# A nanobody against a DUF4424 domain

An aspartate marks one edge of the site on this target, a DUF4424 domain-containing protein from Bacteroidota. Beside it, β-strands display a mix of hydrophobic and polar side chains.

Target sequence: MKIFIGIFIGLMAITRIEAQPLTFYRESLNFEIDSSHFYVSGMYFLRNPNTKPGTTRILYPYVYETSQIETISVVNLLTMKKLDVLPVKKGHSFQLQVPGNDSVVLHIKYSHQHDGTRATYILTTTKFWHRPFDEADYTLRVKKGIVVEKLFLPPDTTWIDLDYIYYHWKRRNFMPESDFTIEFRPH

Starting nanobody: QVQLVESGGGVVQPGRSLRLSCAASGSPFFLLIMGWYRQAPGKQRELVASIRRVDSKTNYADSVKGRFTISRDNSKNTMYLQMNSLKPEDTAVYYCYAHVVYALYFSEVTEEEYWGQGTQVTVSS

Backbone model:
Amino acid sequence: MKIFIGIFIGLMAITRIEAQPLTFYRESLNFEIDSSHFYVSGMYFLRNPNTKPGTTRILYPYVYETSQIETISVVNLLTMKKLDVLPVKKGHSFQLQVPGNDSVVLHIKYSHQHDGTRATYILTTTKFWHRPFDEADYTLRVKKGIVVEKLFLPPDTTWIDLDYIYYHWKRRNFMPESDFTIEFRPH
Amino acid sequence: QVQLVESGGGVVQPGRSLRLSCAASGSPFFLLIMGWYRQAPGKQRELVASIRRVDSKTNYADSVKGRFTISRDNSKNTMYLQMNSLKPEDTAVYYCYAHVVYALYFSEVTEEEYWGQGTQVTVSS
Repeated sequence: MKIFIGIFIGLMAITRIEAQPLTFYRESLNFEIDSSHFYVSGMYFLRNPNTKPGTTRILYPYVYETSQIETISVVNLLTMKKLDVLPVKKGHSFQLQVPGNDSVVLHIKYSHQHDGTRATYILTTTKFWHRPFDEADYTLRVKKGIVVEKLFLPPDTTWIDLDYIYYHWKRRNFMPESDFTIEFRPH
Repeated sequence: QVQLVESGGGVVQPGRSLRLSCAASGSPFFLLIMGWYRQAPGKQRELVASIRRVDSKTNYADSVKGRFTISRDNSKNTMYLQMNSLKPEDTAVYYCYAHVVYALYFSEVTEEEYWGQGTQVTVSS
């Protein structure tokens, strides 16, 4: 059996099928929509519960072709080192090394043009980490002049600040059942 | 942006204990590390202890290992330094320290360091 069959995840270890060396337990994601672009800026919290150091190649997938992704950056916030990324058809991959009994917090940001009606961020691949998030925190801001028609879940809170309408979700022990999808139209 | 509020210093006899507190407030931020530095008169400021927010991993100066314990309250941005078996050599101003990262939206990831005003600890007979 191949290590990786029919699995596409938001963060995914693509090493052999024995137990993953890392636990992905928390994320904090910030999204923005303006008149032309969808932007993602996220923090991803992982730890190595084993005493042995681990090296894992992560696949960061998109619903879009990778050629549509404009500004990709992956930084380890505990070291402030930028990681090298490699494009694959619908994603970027990068190598992550974590000492035994240690942690990593990744910052990943990217953007792409949208079609004026819909933007999607993959959440449902969380199930391939074999556990729900201890905590998931999502914030979407939408430039005024854009009408939101549907969100993947009803937000917990909504507010307006300056040129944006903000939507916020906080979940604990959370396994996403749908992707983060925004349907919208120009004003 | 970040404010650090220290408390718990004072004058004690050798062998006694003190507990320092430091609360961090302000928004928005992502707190990476909190810790304590100290500075005795005529000496350079030195690390005493630090704790990473993400996993509570600790680091101690050799001179305090086994006597001091740093901890934090995960529900608040507050940390504590329990100082046991105090010695005259521990006399110093103790400063709370925080290392913060700002990474919201599409601004660059930036790092900031914040310091408290200091609290005096005096160990004398």

All structures here are models, and every effect on binding is computed from them, not measured. Numbering is sequential along each chain, not by an antibody scheme. Substitutions are always in the nanobody, and each mutant is compared with the template, the best design so far.

## CDR3 and the target's Lys109

The first mutant has aspartate in place of Glu108, which has no steady contact, and proline in place of Val109, which lies against target Met80 and His107. It is predicted to bind more tightly and becomes the template. Asp108 forms a salt bridge with target Lys109, while Pro109 meets target Val75, Leu77 and His107. Either the charge pair or a stiffer loop could be responsible.

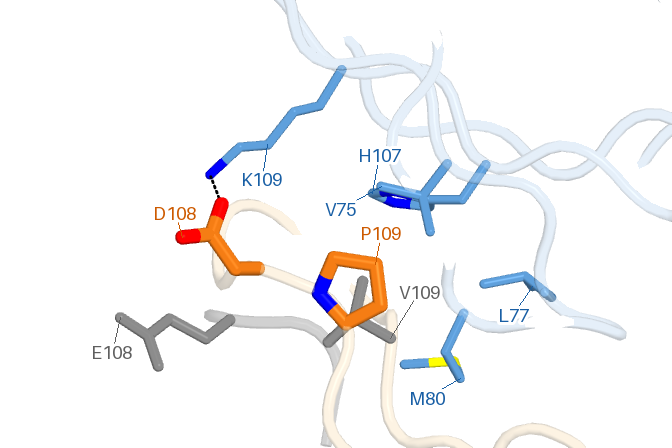
Aspartate at 108 and proline at 109 with target Val75, Leu77, His107 and Lys109; old side chains are gray, new ones orange and target residues blue. Each close-up shows one of several predicted models, with close polar atoms joined by dashes; the discussion ignores those that don't recur across predictions.

## Position 52 and the target's Asp102

Tryptophan in place of Phe30, which touches target Met43, Phe45, Leu77 and Val105, comes with proline in place of Arg52, the salt-bridge partner of target Asp102. Predicted binding is far weaker. Trp30 keeps most of that packing, but Pro52 has no lasting contact and the nanobody's Lys57 also loses Asp102, making the lost charge pairs the likelier cause.

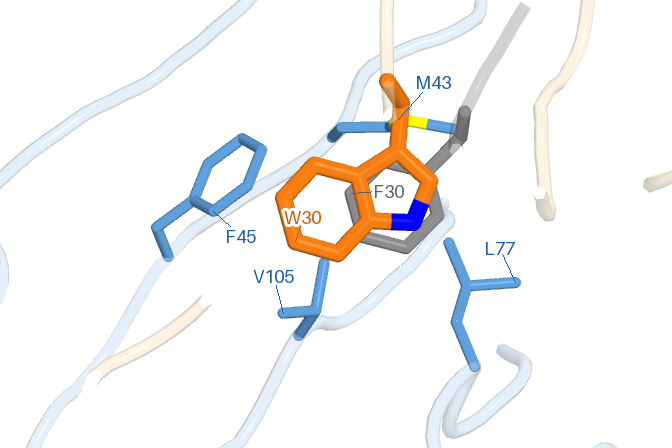
Tryptophan at 30 with target Met43, Phe45, Leu77 and Val105.

Next, tyrosine in place of Arg52 accompanies leucine in place of Phe106, which rests on target Tyr39 and hydrogen-bonds through its backbone to target Lys109. The mutant underperforms badly in silico. No reliable binding arrangement emerges, so contacts cannot explain the result.

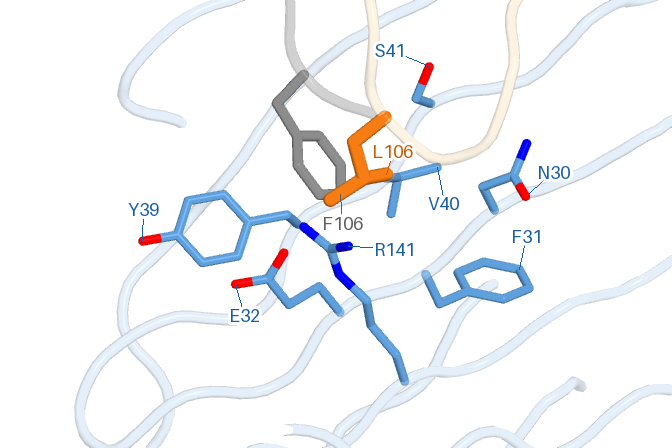
Leucine at 106 with target Asn30, Glu32, Tyr39 and Ser41.

## The aromatic tip of CDR3

Phenylalanine in place of Tyr105, which contacts target Asn30, Ser41 and Arg141, is paired with tyrosine in place of Phe106, beside target Tyr39. Predicted binding is about the same. Phe105 adds target Thr139 and Tyr166, and Tyr106 hydrogen-bonds to target Ser111. Both positions appear to accept either ring.

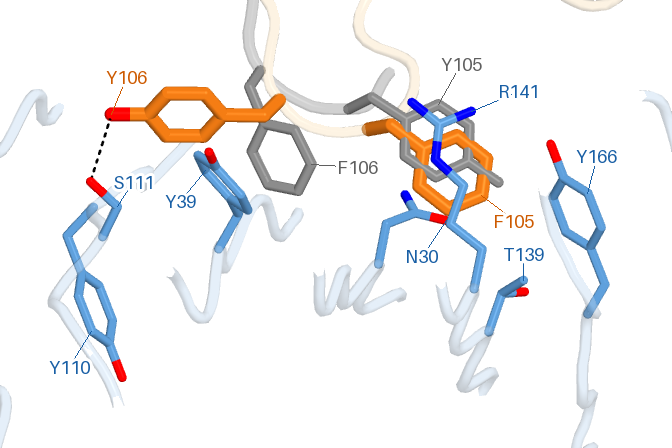
Phenylalanine at 105 and tyrosine at 106 with target Asn30, Tyr39, Ser111 and Arg141.

On either side of the rings, serine goes in place of Leu104, which grazes target Asn30 and Ser41, and glutamate in place of Ser107, which brushes target His107 and Lys109. The prediction hardly moves. Both new residues stay peripheral, although the nanobody's Tyr105 trades target Asn30 for Tyr39, Thr71 and Lys109.

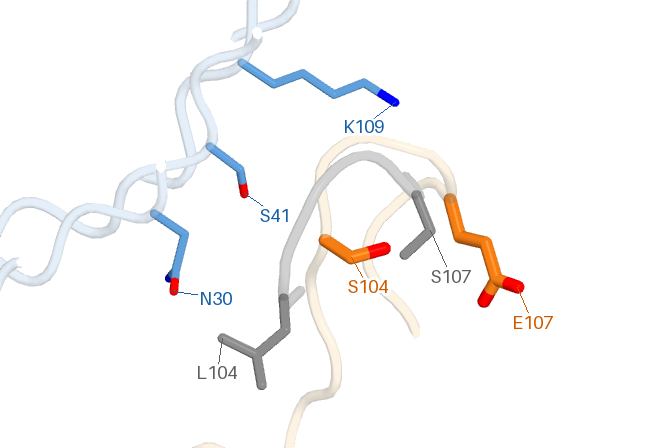
Serine at 104 and glutamate at 107 with target Asn30, Ser41 and Lys109.

Isoleucine in place of Phe106, on target Tyr39, joins phenylalanine in place of Pro109, on target Val75, Leu77 and His107. This mutant is predicted to bind much worse. Ile106 lacks the backbone bond to target Lys109, and Phe109 retains only His107, perhaps because its ring fits poorly there.

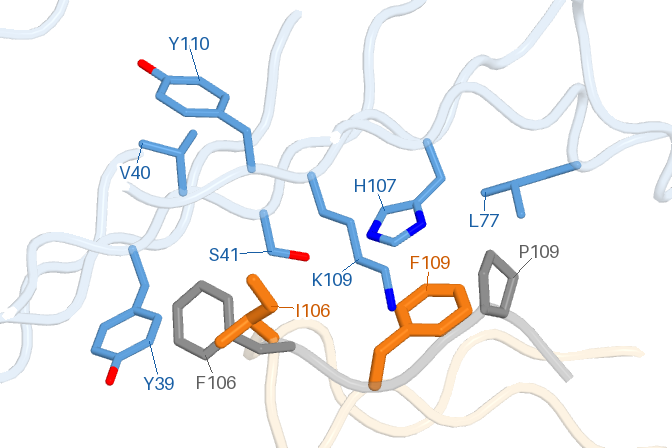
Isoleucine at 106 and phenylalanine at 109 with target Tyr39, Leu77, His107 and Lys109.

## CDR1 and position 106

Another mutant has valine in place of Phe30, on the hydrophobic patch around target Met43, and histidine in place of Phe106, on target Tyr39. It falls far behind in silico. His106 gains a hydrogen bond to target Glu32, but Val30 misses Met43 and Phe45, and the nanobody's Lys57 loses target Asp102. Valine may be too short for the patch.

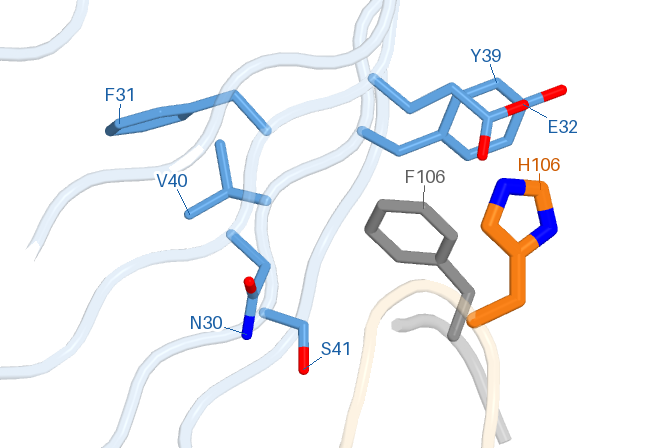
Histidine at 106 with target Asn30, Glu32 and Tyr39.

Asparagine in place of Leu32, which skims target Leu77 and Leu78, is combined with tyrosine in place of Phe106, on target Tyr39. Modelled binding weakens sharply. Asn32 hydrogen-bonds to the Leu77 backbone and Tyr106 to target Thr71, but the nanobody shifts and its Arg52 leaves target Asp102. The new bonds probably cannot repay that displacement.

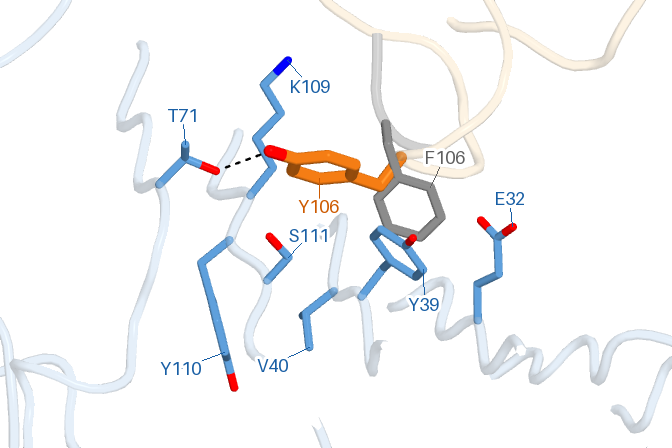
Tyrosine at 106 with target Tyr39, Thr71, Lys109 and Ser111.

## Position 103 and the target's His107

Leucine in place of Ala103, which touches target His107, arrives with valine in place of Phe106, on target Tyr39. The pair is predicted to bind far more weakly. Leu103 reaches target Met43 and Leu77 and Val106 keeps Tyr39, but the nanobody's Tyr105 loses its backbone bond to target Ser41. Crowding or the missing ring may be to blame.

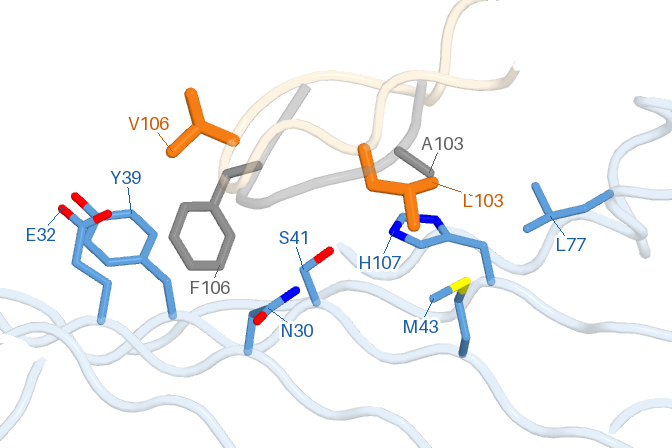
Leucine at 103 and valine at 106 with target Tyr39, Ser41, Met43 and His107.

Asparagine in place of Ala103, again at target His107, is tried with tyrosine in place of Lys57, which bonds to target Asp102 and the Asn101 backbone. The mutant underperforms in silico. Asn103 hydrogen-bonds to target Ser41 and His107, while Tyr57 finds no stable partner; the lost salt bridge plausibly outweighs the gain.

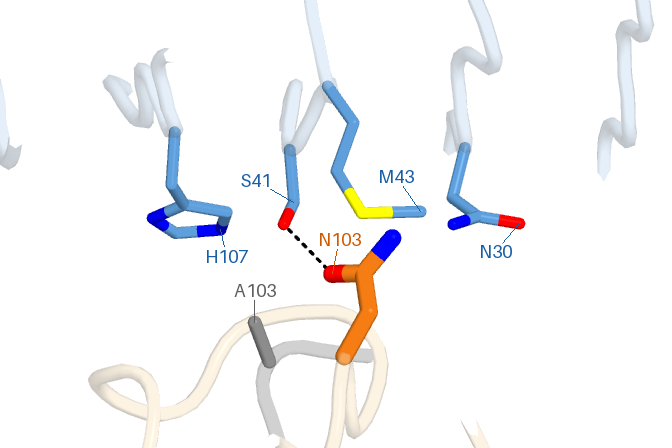
Asparagine at 103 with target Ser41 and His107.

## The nanobody's acidic residues

Serine in place of Asp55, which hydrogen-bonds to target Ser103 despite the like charge of Asp102 nearby, accompanies tyrosine in place of Phe106, on target Tyr39. Predicted binding is much worse. Ser55 loses the hydrogen bond, whereas Tyr106 makes the contacts it made when paired with Phe105. Suspicion therefore falls on the loss of Asp55.

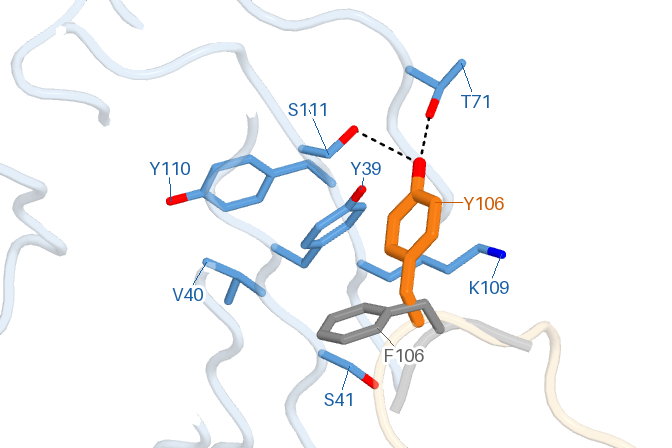
Tyrosine at 106 with target Tyr39, Lys109, Tyr110 and Ser111.

Glutamine in place of Glu111, on target Met80, comes with phenylalanine in place of Tyr105, near target Asn30, Ser41 and Arg141. The mutant is predicted to bind more weakly. Gln111 keeps Met80 and Phe105 sits as in its earlier trial, so the contacts offer no clear reason.

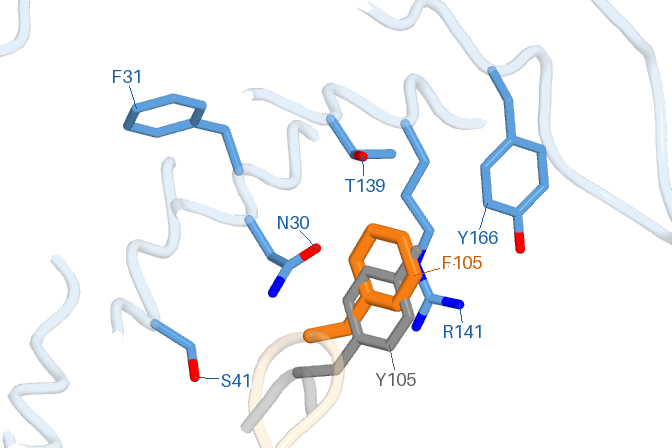
Phenylalanine at 105 with target Asn30, Ser41, Arg141 and Tyr166.

## CDR3 around the target's Tyr39

Serine in place of Leu104, loosely touching target Asn30 and Ser41, now meets tyrosine in place of Phe106, on target Tyr39. The mutant outperforms in silico and is the new template. Tyr106 hydrogen-bonds to target Glu32, and the nanobody's Tyr105 moves onto target Tyr39 and Lys109. Neither substitution brought a gain with earlier partners, so they may cooperate to reseat the loop.

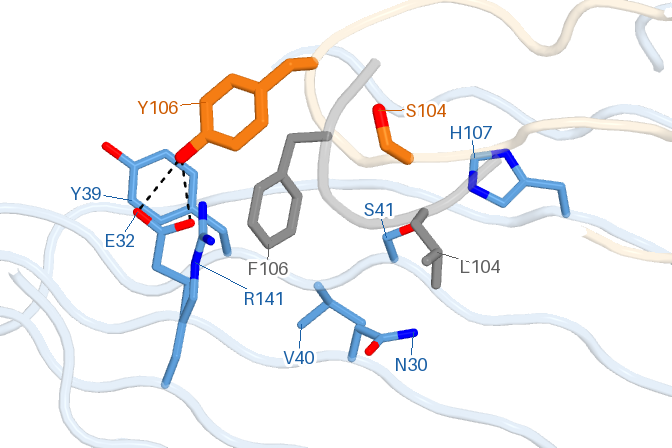
Serine at 104 and tyrosine at 106 with target Glu32, Tyr39 and Ser41.

Methionine in place of Pro28, which has no regular contact, is paired with phenylalanine in place of Tyr105, now hydrogen-bonded to target Lys109 and Ser111. Computed binding is essentially unchanged. Met28 stays free, and Phe105 moves toward target Asn30 and Arg141. Its new packing may offset the lost bonds, including the salt bridge from the nanobody's Asp108.

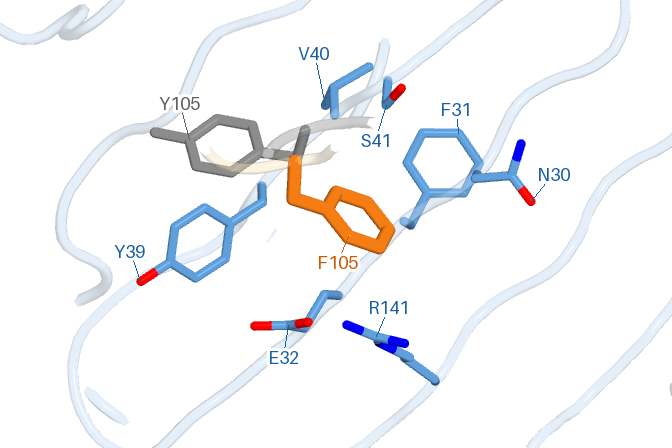
Phenylalanine at 105 with target Asn30, Tyr39, Ser41 and Arg141.

## Around the target's Leu77

Asparagine in place of Asp55, close to target Asp102, joins tyrosine in place of Pro109, on target Val75, Leu77 and His107. Predicted binding drops steeply. The modelled placement is too uncertain to show which substitution is responsible.

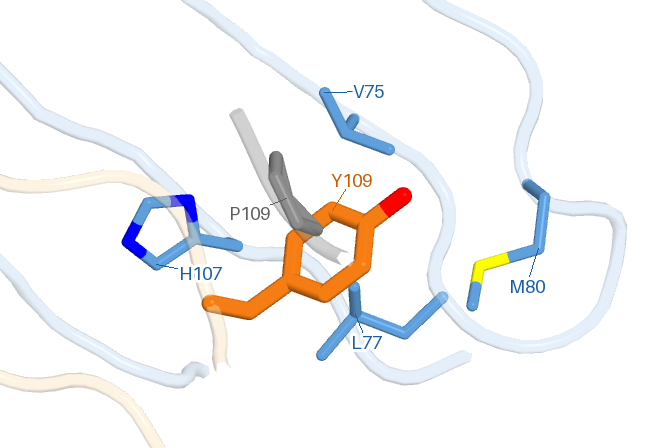
Tyrosine at 109 with target Val75, Leu77 and His107.

Methionine in place of the noncontacting Pro28 returns, with lysine in place of Leu32, at the fringe of target Leu77 and Leu78. This mutant is predicted to bind better and becomes the template. Lys32 hydrogen-bonds to both leucine backbones and lies along Leu78, while the nanobody's Phe29 gains target Met43 and His107. Lysine's reach probably helps, though Met28, still without contacts, could reshape CDR1.

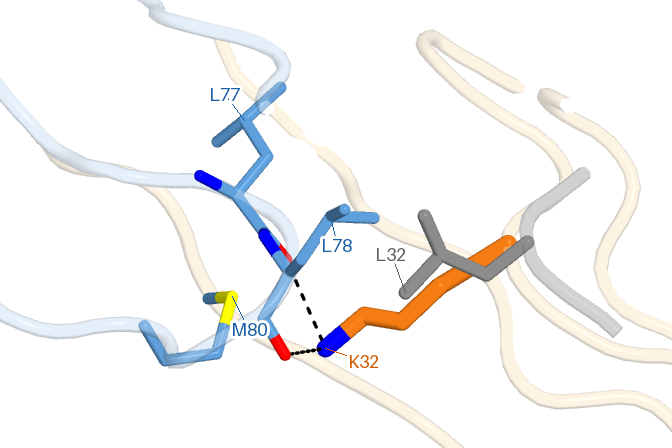
Lysine at 32 with target Leu77, Leu78 and Met80.

Glycine in place of Ser56, which holds no contact, comes with valine in place of Thr110, lightly touching target Met80. The mutant performs about equally in silico. Neither new residue engages further, as suits positions on the rim.

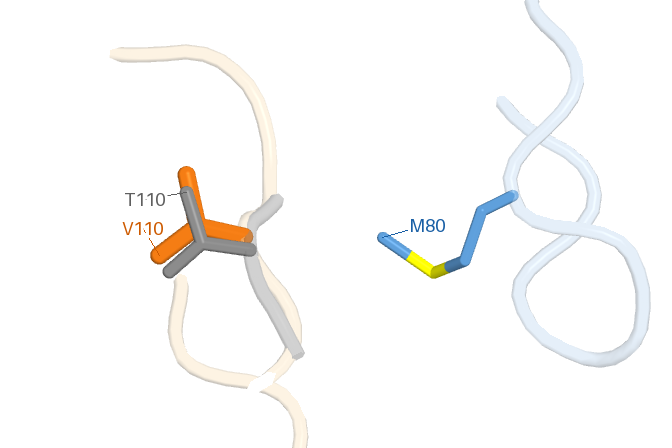
Valine at 110 with target Met80.

Histidine in place of Arg52, paired with target Asp102, accompanies leucine in place of Pro109, on target Val75, Leu77 and His107. The mutant is predicted to bind far more weakly. His52 forms no salt bridge, Leu109 misses Val75, and the nanobody shifts, taking its Phe29 and Phe30 off target Met43. Short and mostly neutral, histidine is probably a poor stand-in for arginine.

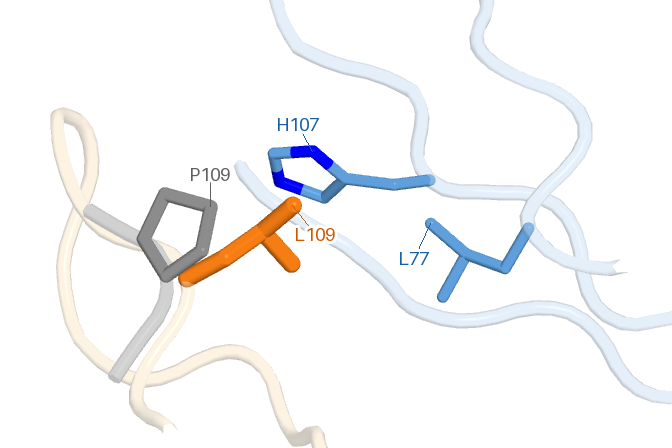
Leucine at 109 with target Leu77 and His107, the old nanobody overlaid on the new pose.

## The whole interface

The best design carries Met28, Lys32, Ser104, Tyr106, Asp108 and Pro109. It has a confidently modelled interface and is predicted to bind far better than the starting nanobody.

Final sequence: QVQLVESGGGVVQPGRSLRLSCAASGSMFFLKIMGWYRQAPGKQRELVASIRRVDSKTNYADSVKGRFTISRDNSKNTMYLQMNSLKPEDTAVYYCYAHVVYASYYSDPTEEEYWGQGTQVTVSS

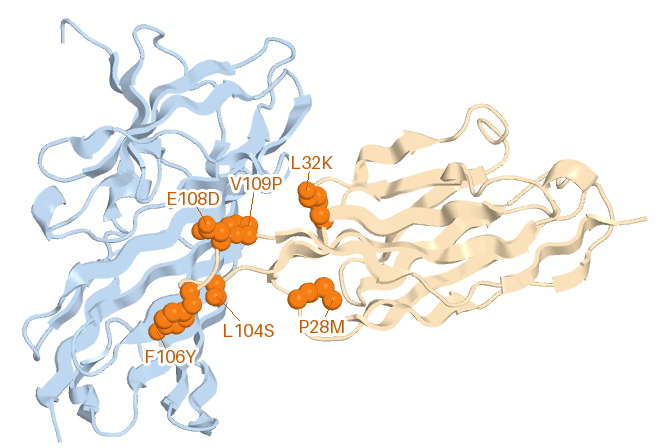
The final complex, target pale blue and nanobody pale orange, with substituted side chains as orange spheres.

The substitutions came in pairs, so individual preferences are inferences. The predictions favor long cationic side chains at nanobody positions 52 and 57, facing target Asp102, with Asp55 kept beside target Ser103. They favor phenylalanines at 29 and 30 on the hydrophobic patch around target Met43, and lysine at 32 reaching the backbone of target Leu77 and Leu78.

In CDR3, they favor small residues at 103 and 104, aromatic rings at 105 and 106 near target Tyr39 and Glu32, aspartate at 108 opposite target Lys109, and proline at 109 against target Val75, Leu77 and His107. They disfavor removing Arg52 or Asp55, aliphatic residues at 106, bulky residues at 109, and new hydrogen bonds gained at the expense of the salt bridges to target Asp102.